A methionine in a loop, followed by a glycine, an isoleucine and a proline, marked this site on the ester cyclase of Spirosoma validum. A second proline-bearing loop and a largely hydrophobic helix made up much of the rest, facing two helices of a 92-residue minibinder.

Target sequence: MSLEENKQFMNSFIEEVINKKNLAAADKLVAEDFIEHLPFPGQGPGREGLKFALNSMFIGFPDMNWTVHEQIAEGERVVTRFSWTGTHQGDFMGIPATNKRVDVWGVVIDVVRDNLFSESRIIMDTIGLLQQVGVMA

Starting binder: GVDLTKLSQDEQQEYFIKLLAPMLALQQLAIMNPKMDEEYEGRVAELLDDFMVLHNEFRKTGKVSPDMNKKFYEYKDRYKKLKEEYDKKVAQ

Computed backbone of the complex, before any changes:
Amino acid sequence: MSLEENKQFMNSFIEEVINKKNLAAADKLVAEDFIEHLPFPGQGPGREGLKFALNSMFIGFPDMNWTVHEQIAEGERVVTRFSWTGTHQGDFMGIPATNKRVDVWGVVIDVVRDNLFSESRIIMDTIGLLQQVGVMA
Amino acid sequence: GVDLTKLSQDEQQEYFIKLLAPMLALQQLAIMNPKMDEEYEGRVAELLDDFMVLHNEFRKTGKVSPDMNKKFYEYKDRYKKLKEEYDKKVAQ
């Protein structure tokens, strides 16, 4: 795929899987042997691990919404600068709902290979998240 | 430390959260700091996994047994040692 097609692929994943809360769509978009290089706590291997991590976030923040701010593509890689918002309305990492609203920024380096989301290296402002939900100063 | 088996359920939950939040923060710090290696990151992740199992047991039962109280403080000590390692490394 072209660099622009790789960017659009990742934007489609964000919209269809994350923003629309459609984990089943990951079966067609994500490689079975998917690698997250910086796994979320409790995230297991592969596509199923990614689905578990995303589901955990949707439970904590049912109105989670990701916004793409900029993207850079080279080769198989797409770098996305994003933020997500949500309301802490469910259990998140064992932290009971606080009903506080969060706005969390992040950067992710994704690999698109063989028309599948194959690898990710994701960082988001976890410390800021903990501060915004009120469990850390 | 305080014997968690003597506390109310709400106080017990507060103790769990007060240890969980720093552990989550330490995991992010370890991942982001280039002075830390995969072995250190792995030990932080293992502690967090162990603590999450204990916290989930509390969430399901609503009780802290004497064994759970012992494990809580064992995990707190592991956190303190990992945090000291982190602080030393950053100061270099």
């Amino acid at each position: 795929m072209s660099l622009e097609e790789n960017k659009q692929f990742m934007n489609s994943f964000i919209e269809e899987v994350i923003n629309k809360k459609n984990l089943a769509a990951a079966d067609k978009l994500v490689a079975e042997d998917f690698i997250e290089h910086l796994p979320f706590p409790g995230q297991g291997p592969g596509r199923e691990g990614l689905k578990f991590a995303l589901n955990s976030m949707f439970i904590g923040f049912p109105d989670m919404n990701w916004t793409v701010h900029e993207q850079i593509a080279e080769g198989e890689r797409v770098v996305t600068r994003f933020s997500w918002t949500g309301t802490h309305q469910g259990d998140f990492m064992g932290i009971p709902a606080t009903n506080k609203r969060v706005d969390v920024w992040g950067v992710v380096i994704d690999v698109v290979r063989d028309n599948l989301f194959s690898e990710s290296r994701i960082i988001m402002d976890t410390i800021g998240l903990l501060q915004q939900v009120g469990v850390m100063a | 430390g305080v014997d968690l088996t003597k506390l109310s359920q709400d106080e017990q939950q507060e103790y769990f959260i007060k240890l969980l939040a720093p552990m989550l923060a330490l995991q992010q710090l370890a991942i982001m700091n280039p002075k830390m290696d995969e072995e250190y990151e792995g030990r932080v992740a293992e502690l967090l996994d162990d603590f999450m199992v204990l916290h989930n047991e509390f969430r399901k039962t609503g009780k802290v047994s004497p064994d759970m109280n012992k494990k809580f403080y064992e995990y707190k000590d592991r956190y303190k040692k990992l945090k000291e390692e982190y602080d030393k490394k950053v100061a270099q």

Every structure and outcome here was a model's prediction, a plausible estimate that was never measured. Each round modified the best design so far, the incumbent. Residues belong to the binder unless marked as the target's.

## Round 1: D49→G

D49, on helix 2, only grazed target G42. Predicted affinity was essentially unchanged, and the starting design stayed. Glycine made no lasting contact, suggesting that the aspartate had contributed little.

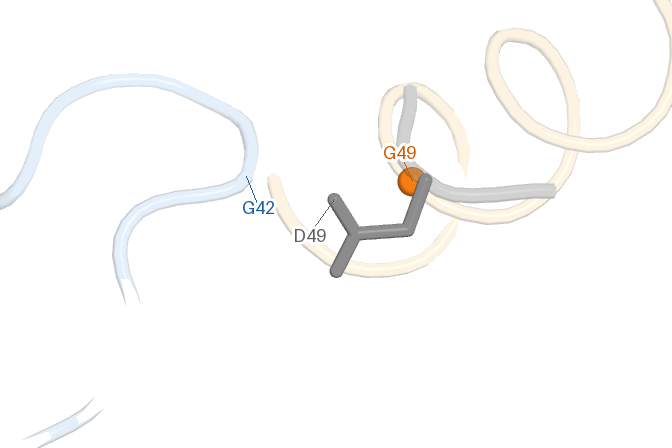
D49→G beside target G42, with the old side chain in gray, the new in orange and target residues in blue. Throughout, dashed lines are the polar contacts of just the one model drawn; the description keeps to bonds found in a majority of the models.

## Round 2: I17→W

I17, on helix 1, rested against target I95 and V135. The variant was predicted to bind far more weakly and was dropped. Tryptophan reached the same partners, but A21 lost target V135 and Q28 lost its hydrogen bond to the backbone of target M124. The bulky ring may have shifted the helix.

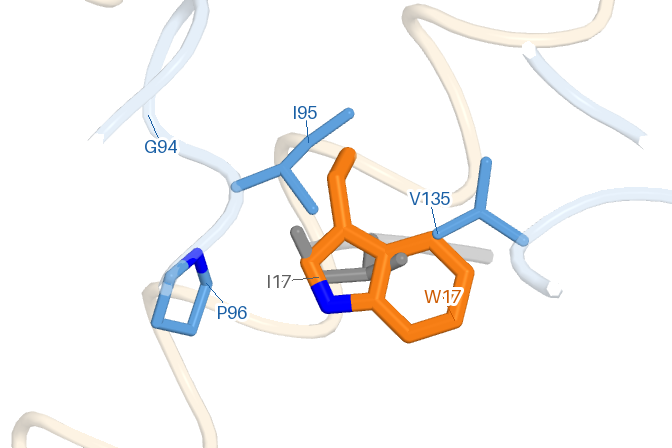
I17→W among target G94, I95, P96 and V135.

## Round 3: A25→V + Q27→S + L48→A

On helix 1, A25 met target I127 and M136, while Q27 shared target P41 with L48 of helix 2. The combination underperformed in silico and was discarded. Valine kept alanine's partners, but serine scarcely reached the proline and A48 lost it. Uncovering that ring was a plausible cost, though no swap was isolated.

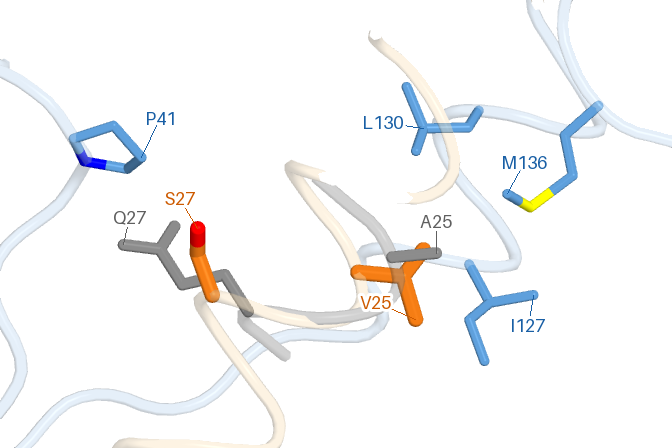
A25→V and Q27→S with target P41, I127, L130 and M136.

## Round 4: A25→F

The methyl of A25 sat against target I127 and M136. With phenylalanine the modelled interaction got weaker, so alanine remained. The ring touched only target I127, while A21 lost target V135 and L24 lost target L130. There was probably too little room for a large side chain.

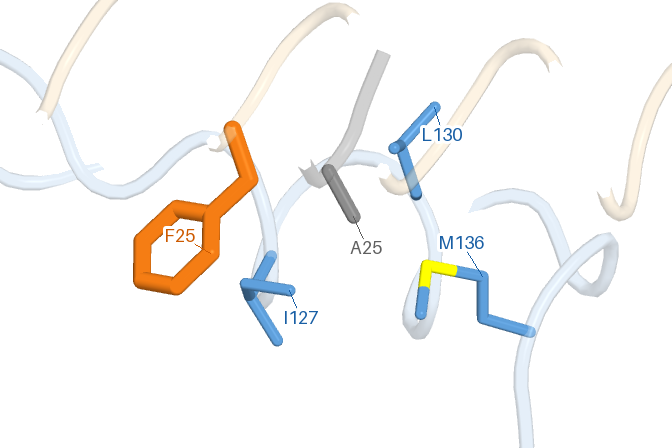
A25→F near target I127, L130 and M136.

## Round 5: I17→S + A21→T

I17 lay against target I95 and V135, and A21, a turn further along, also met that valine. Predicted affinity was lower, and neither swap was kept. Threonine retained its contact, but serine merely brushed target G94. Lost hydrophobic cover at position 17 may have been responsible, although threonine could have contributed.

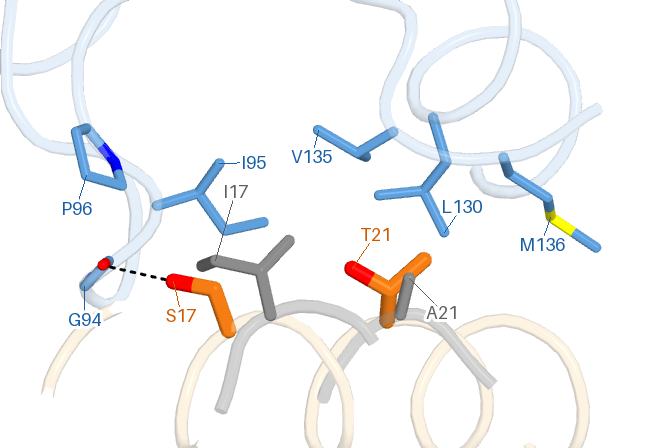
I17→S and A21→T facing target I95, P96, V135 and M136.

## Round 6: L20→T + R59→K

L20, on helix 1, skimmed target M93, G94 and I95. R59, on helix 2, formed a salt bridge with target D91 and a hydrogen bond to the backbone of target G94. The pair outperformed the start in silico and became the incumbent.

Threonine stayed marginal, and lysine kept the salt bridge. Q13 and H55 now bonded to the target G94 backbone, while I17 lost target I95. The smaller side chains may have let the binder settle differently against this loop, but neither could be credited alone.

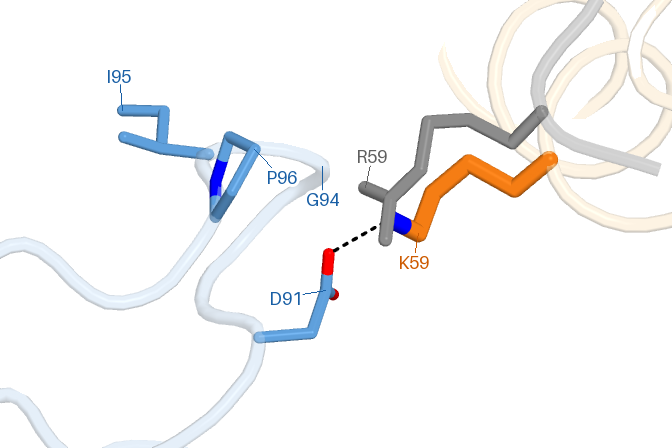
R59→K with target D91, G94, I95 and P96.

## Round 7: Q27→R

In the incumbent, Q27 made only glancing contact with target P39 and P41. This swap was computed to be favorable and was carried forward. Arginine hydrogen-bonded to the backbone of target P39, and Q28 gained a bond to target D125. A proline backbone offers only a carbonyl acceptor, which the longer donor probably reached more easily.

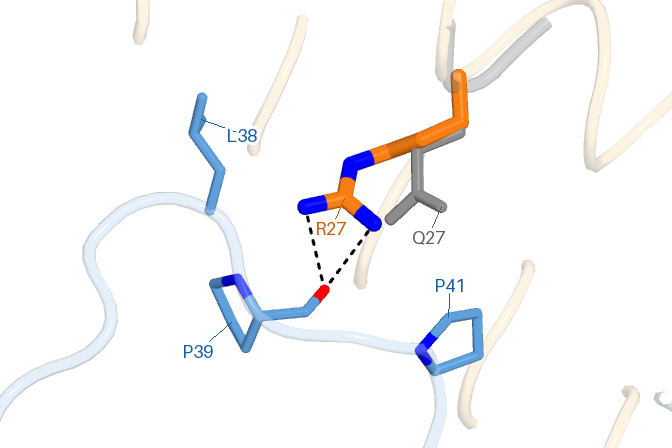
Q27→R beside target L38, P39 and P41.

## Round 8: R27→Q + H55→K + S65→T

R27 bonded to the backbone of target P39, H55 leaned on target G94, and S65 lay in a loop with no stable target contact. The modelled interaction got much weaker, and the incumbent held.

Glutamine lost the P39 bond, lysine bonded to the backbone of target M93, and threonine stayed clear. Undoing the previous gain likely explained part of the decline, with the other swaps' share unresolved.

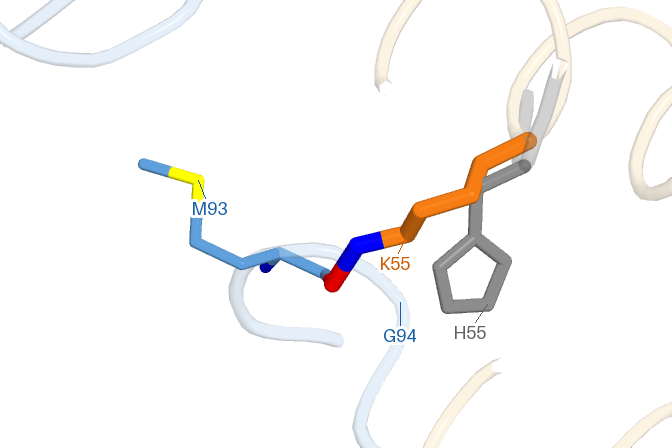
H55→K next to target M93 and G94.

## Round 9: Q9→K + D49→N

Q9, early in helix 1, had no regular partner, while D49 by now hydrogen-bonded to the backbone of target G42. The variant performed about equally in silico and was not adopted. Lysine found no partner and asparagine preserved the bond, so a negative charge at position 49 seemed unnecessary.

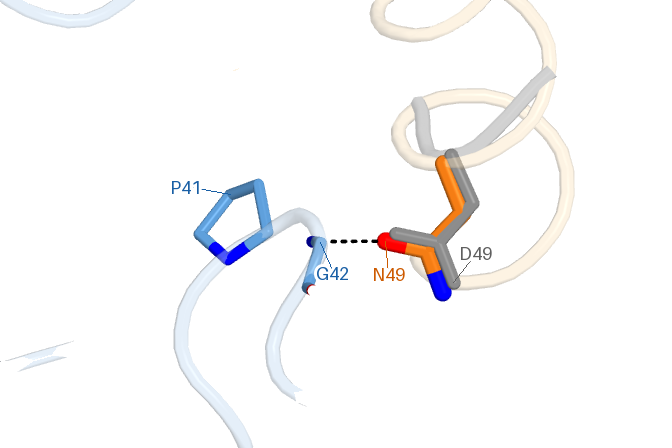
D49→N with target P41 and G42.

## Round 10: D10→E + P22→A + M32→E

Along helix 1, D10 stood clear of the target, P22 brushed target M136, and M32 contacted target I123. The resulting design was predicted to bind more tightly and took over as incumbent.

Neither glutamate engaged the target, and A22 remained peripheral. However, A21 gained target L130 and L24 gained target T126, which Q28 no longer lay against. Replacing a mid-helix proline may have allowed a more regular helix, though that swap was never tested alone.

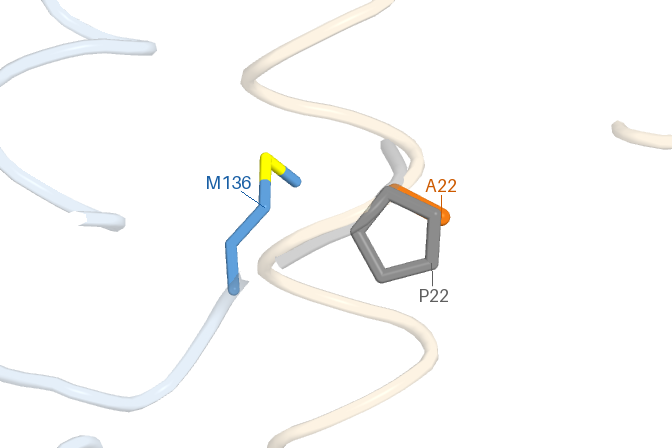
P22→A near target M136.

## Round 11: Q13→V + Q28→I + K59→R

Q13 rested on target P96, and K59 paired with target D91. Q28 lay against target D125 and I127, hydrogen-bonding to D125 and to the backbones of target T126 and I127. The set was computed to be strongly unfavorable and was rejected.

The model could not place this binder reliably, so new contacts could not be read. Isoleucine's side chain cannot form hydrogen bonds, making position 28 the leading suspect, especially as R59 had been accommodated in the starting design.

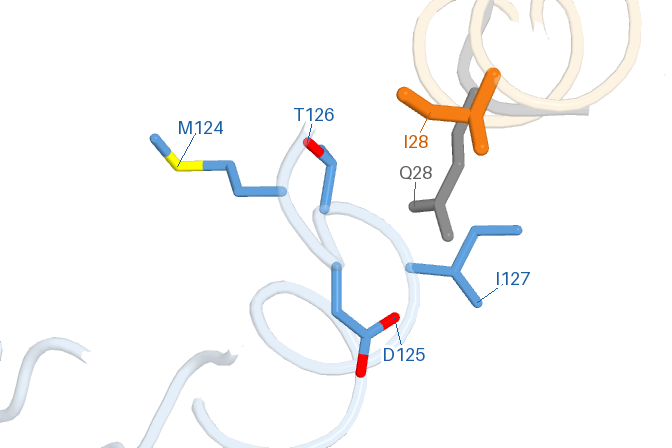
Q28→I with target M124, D125, T126 and I127.

## Round 12: T20→Y + L24→V + A25→V

T20 grazed target M93, L24 spanned target M93, T126 and L130, and A25 met target I127 and M136. Predicted affinity was much lower, leaving the incumbent in place.

Tyrosine settled against target M93, but V24 no longer reached it. V25 kept its partners, while Q28 lost its bond to target D125. A shortened residue 24 between enlarged neighbors may have disturbed the fit.

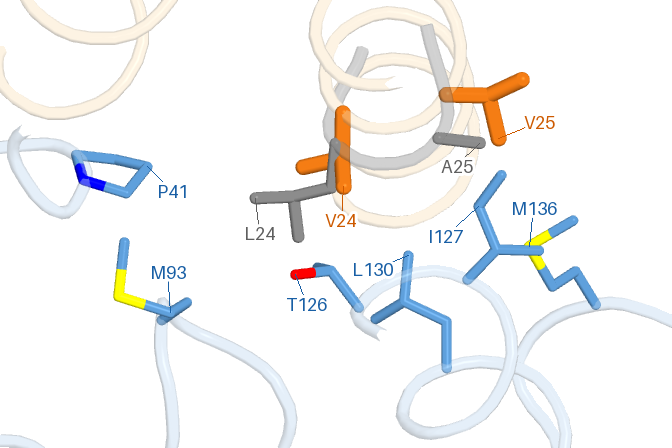
L24→V and A25→V among target M93, T126, I127, L130 and M136.

## Round 13: I17→V + A21→N + L48→N

I17 contacted target P96 and V135, A21 met target L130, and L48 covered target P41. This variant underperformed by a wide margin in silico and was set aside.

Valine moved to target I95. N21 touched target L130 and V135 and bonded to the latter's backbone, while N48 stayed on the proline. The contact pattern alone did not explain the drop, but holding polar amides against nonpolar surfaces may have cost more than the new bonds repaid.

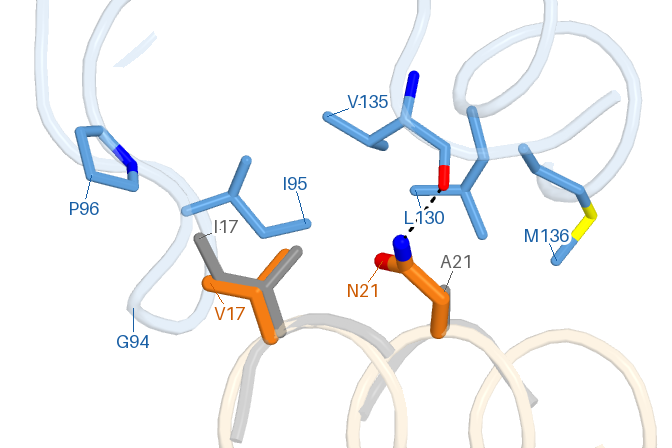
I17→V and A21→N with target I95, P96, L130 and V135.

## Round 14: H55→F

H55 lay against target G94 and hydrogen-bonded to its backbone. The modelled interaction was about as strong as before, and histidine was retained. Phenylalanine kept the surface contact while K59 picked up a bond to that backbone, possibly compensating. Either ring seemed to suit the flat surface of a glycine.

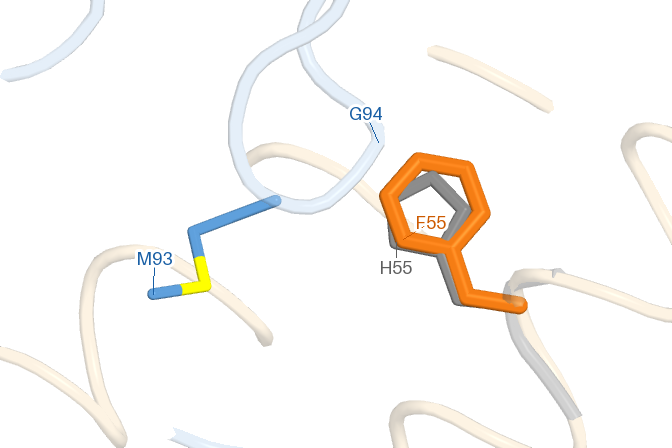
H55→F beside target M93 and G94.

## Round 15: A21→I + L24→N

A21 touched target L130, which L24 also contacted along with target M93 and T126. The design was predicted to bind much more weakly and went no further.

Isoleucine shifted to target V135 and M136, asparagine kept only target M93, and A25 lost both its partners. Extra bulk at 21, polarity at 24, or both probably pushed helix 1 off the hydrophobic patch.

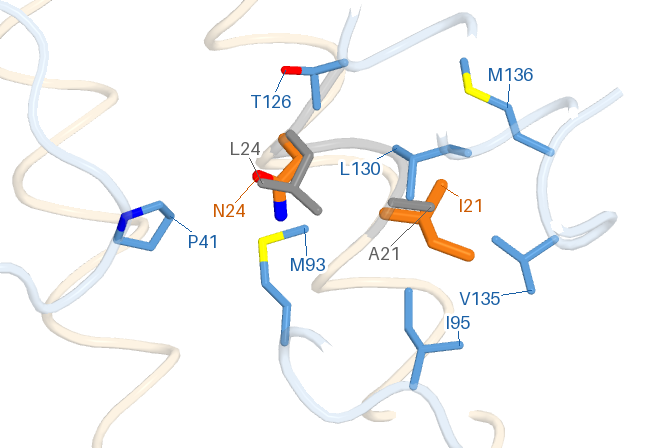
A21→I and L24→N with target M93, T126, L130, V135 and M136.

## Round 16: R27→E

R27 donated a hydrogen bond to the backbone of target P39. The charge reversal was computed to be unfavorable, so arginine stayed. Glutamate only skimmed the proline, and L24 lost target T126. A carboxylate cannot donate to a carbonyl, which fit the idea that this position needed a long donor.

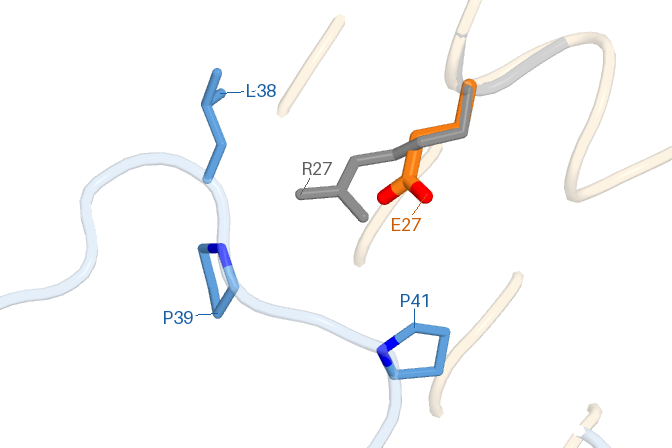
R27→E near target L38, P39 and P41.

## The resulting design

The best design came from round 10 and carried D10→E + L20→T + P22→A + Q27→R + M32→E + R59→K. Its predicted affinity was far higher than the start's, and its interface was modelled with confidence.

Final binder: GVDLTKLSQEEQQEYFIKLTAAMLALRQLAIENPKMDEEYEGRVAELLDDFMVLHNEFKKTGKVSPDMNKKFYEYKDRYKKLKEEYDKKVAQ

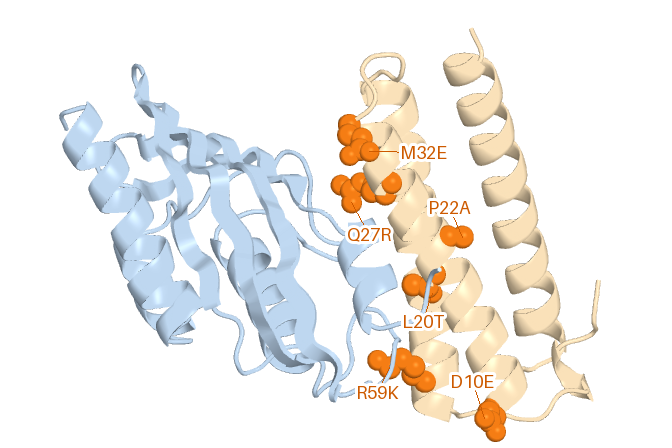
The final complex, with the target in pale blue, the binder in pale orange and side chains changed from the start as orange spheres.

## What the predictions favored

The predictions favored a closely fitted hydrophobic face on helix 1: I17 against target P96 and V135, L24 across target M93, T126 and L130, and small alanines at 21 and 25. L29 and I31 extended it to target I127, L38 and I123. Large aromatics at 17 or 25 fared poorly on their own. So did combinations that enlarged residue 21 or put shorter or polar side chains at 17, 24 or 48.

Beside this face, the model preferred hydrogen-bonding side chains. The clearest case was arginine at 27, reaching the backbone of target P39 where glutamine and glutamate did not. Q28, bonded to target D125 and the adjoining backbone, appeared worth preserving, though it was never changed alone.

On helix 2, the favored design placed L48 on target P41, M52 on target M93, a ring at 55 on target G94, and a positive charge at 59 opposite target D91. Position 49 was tolerant. Threonine at 20, alanine at 22 and lysine at 59 were supported only as parts of combinations.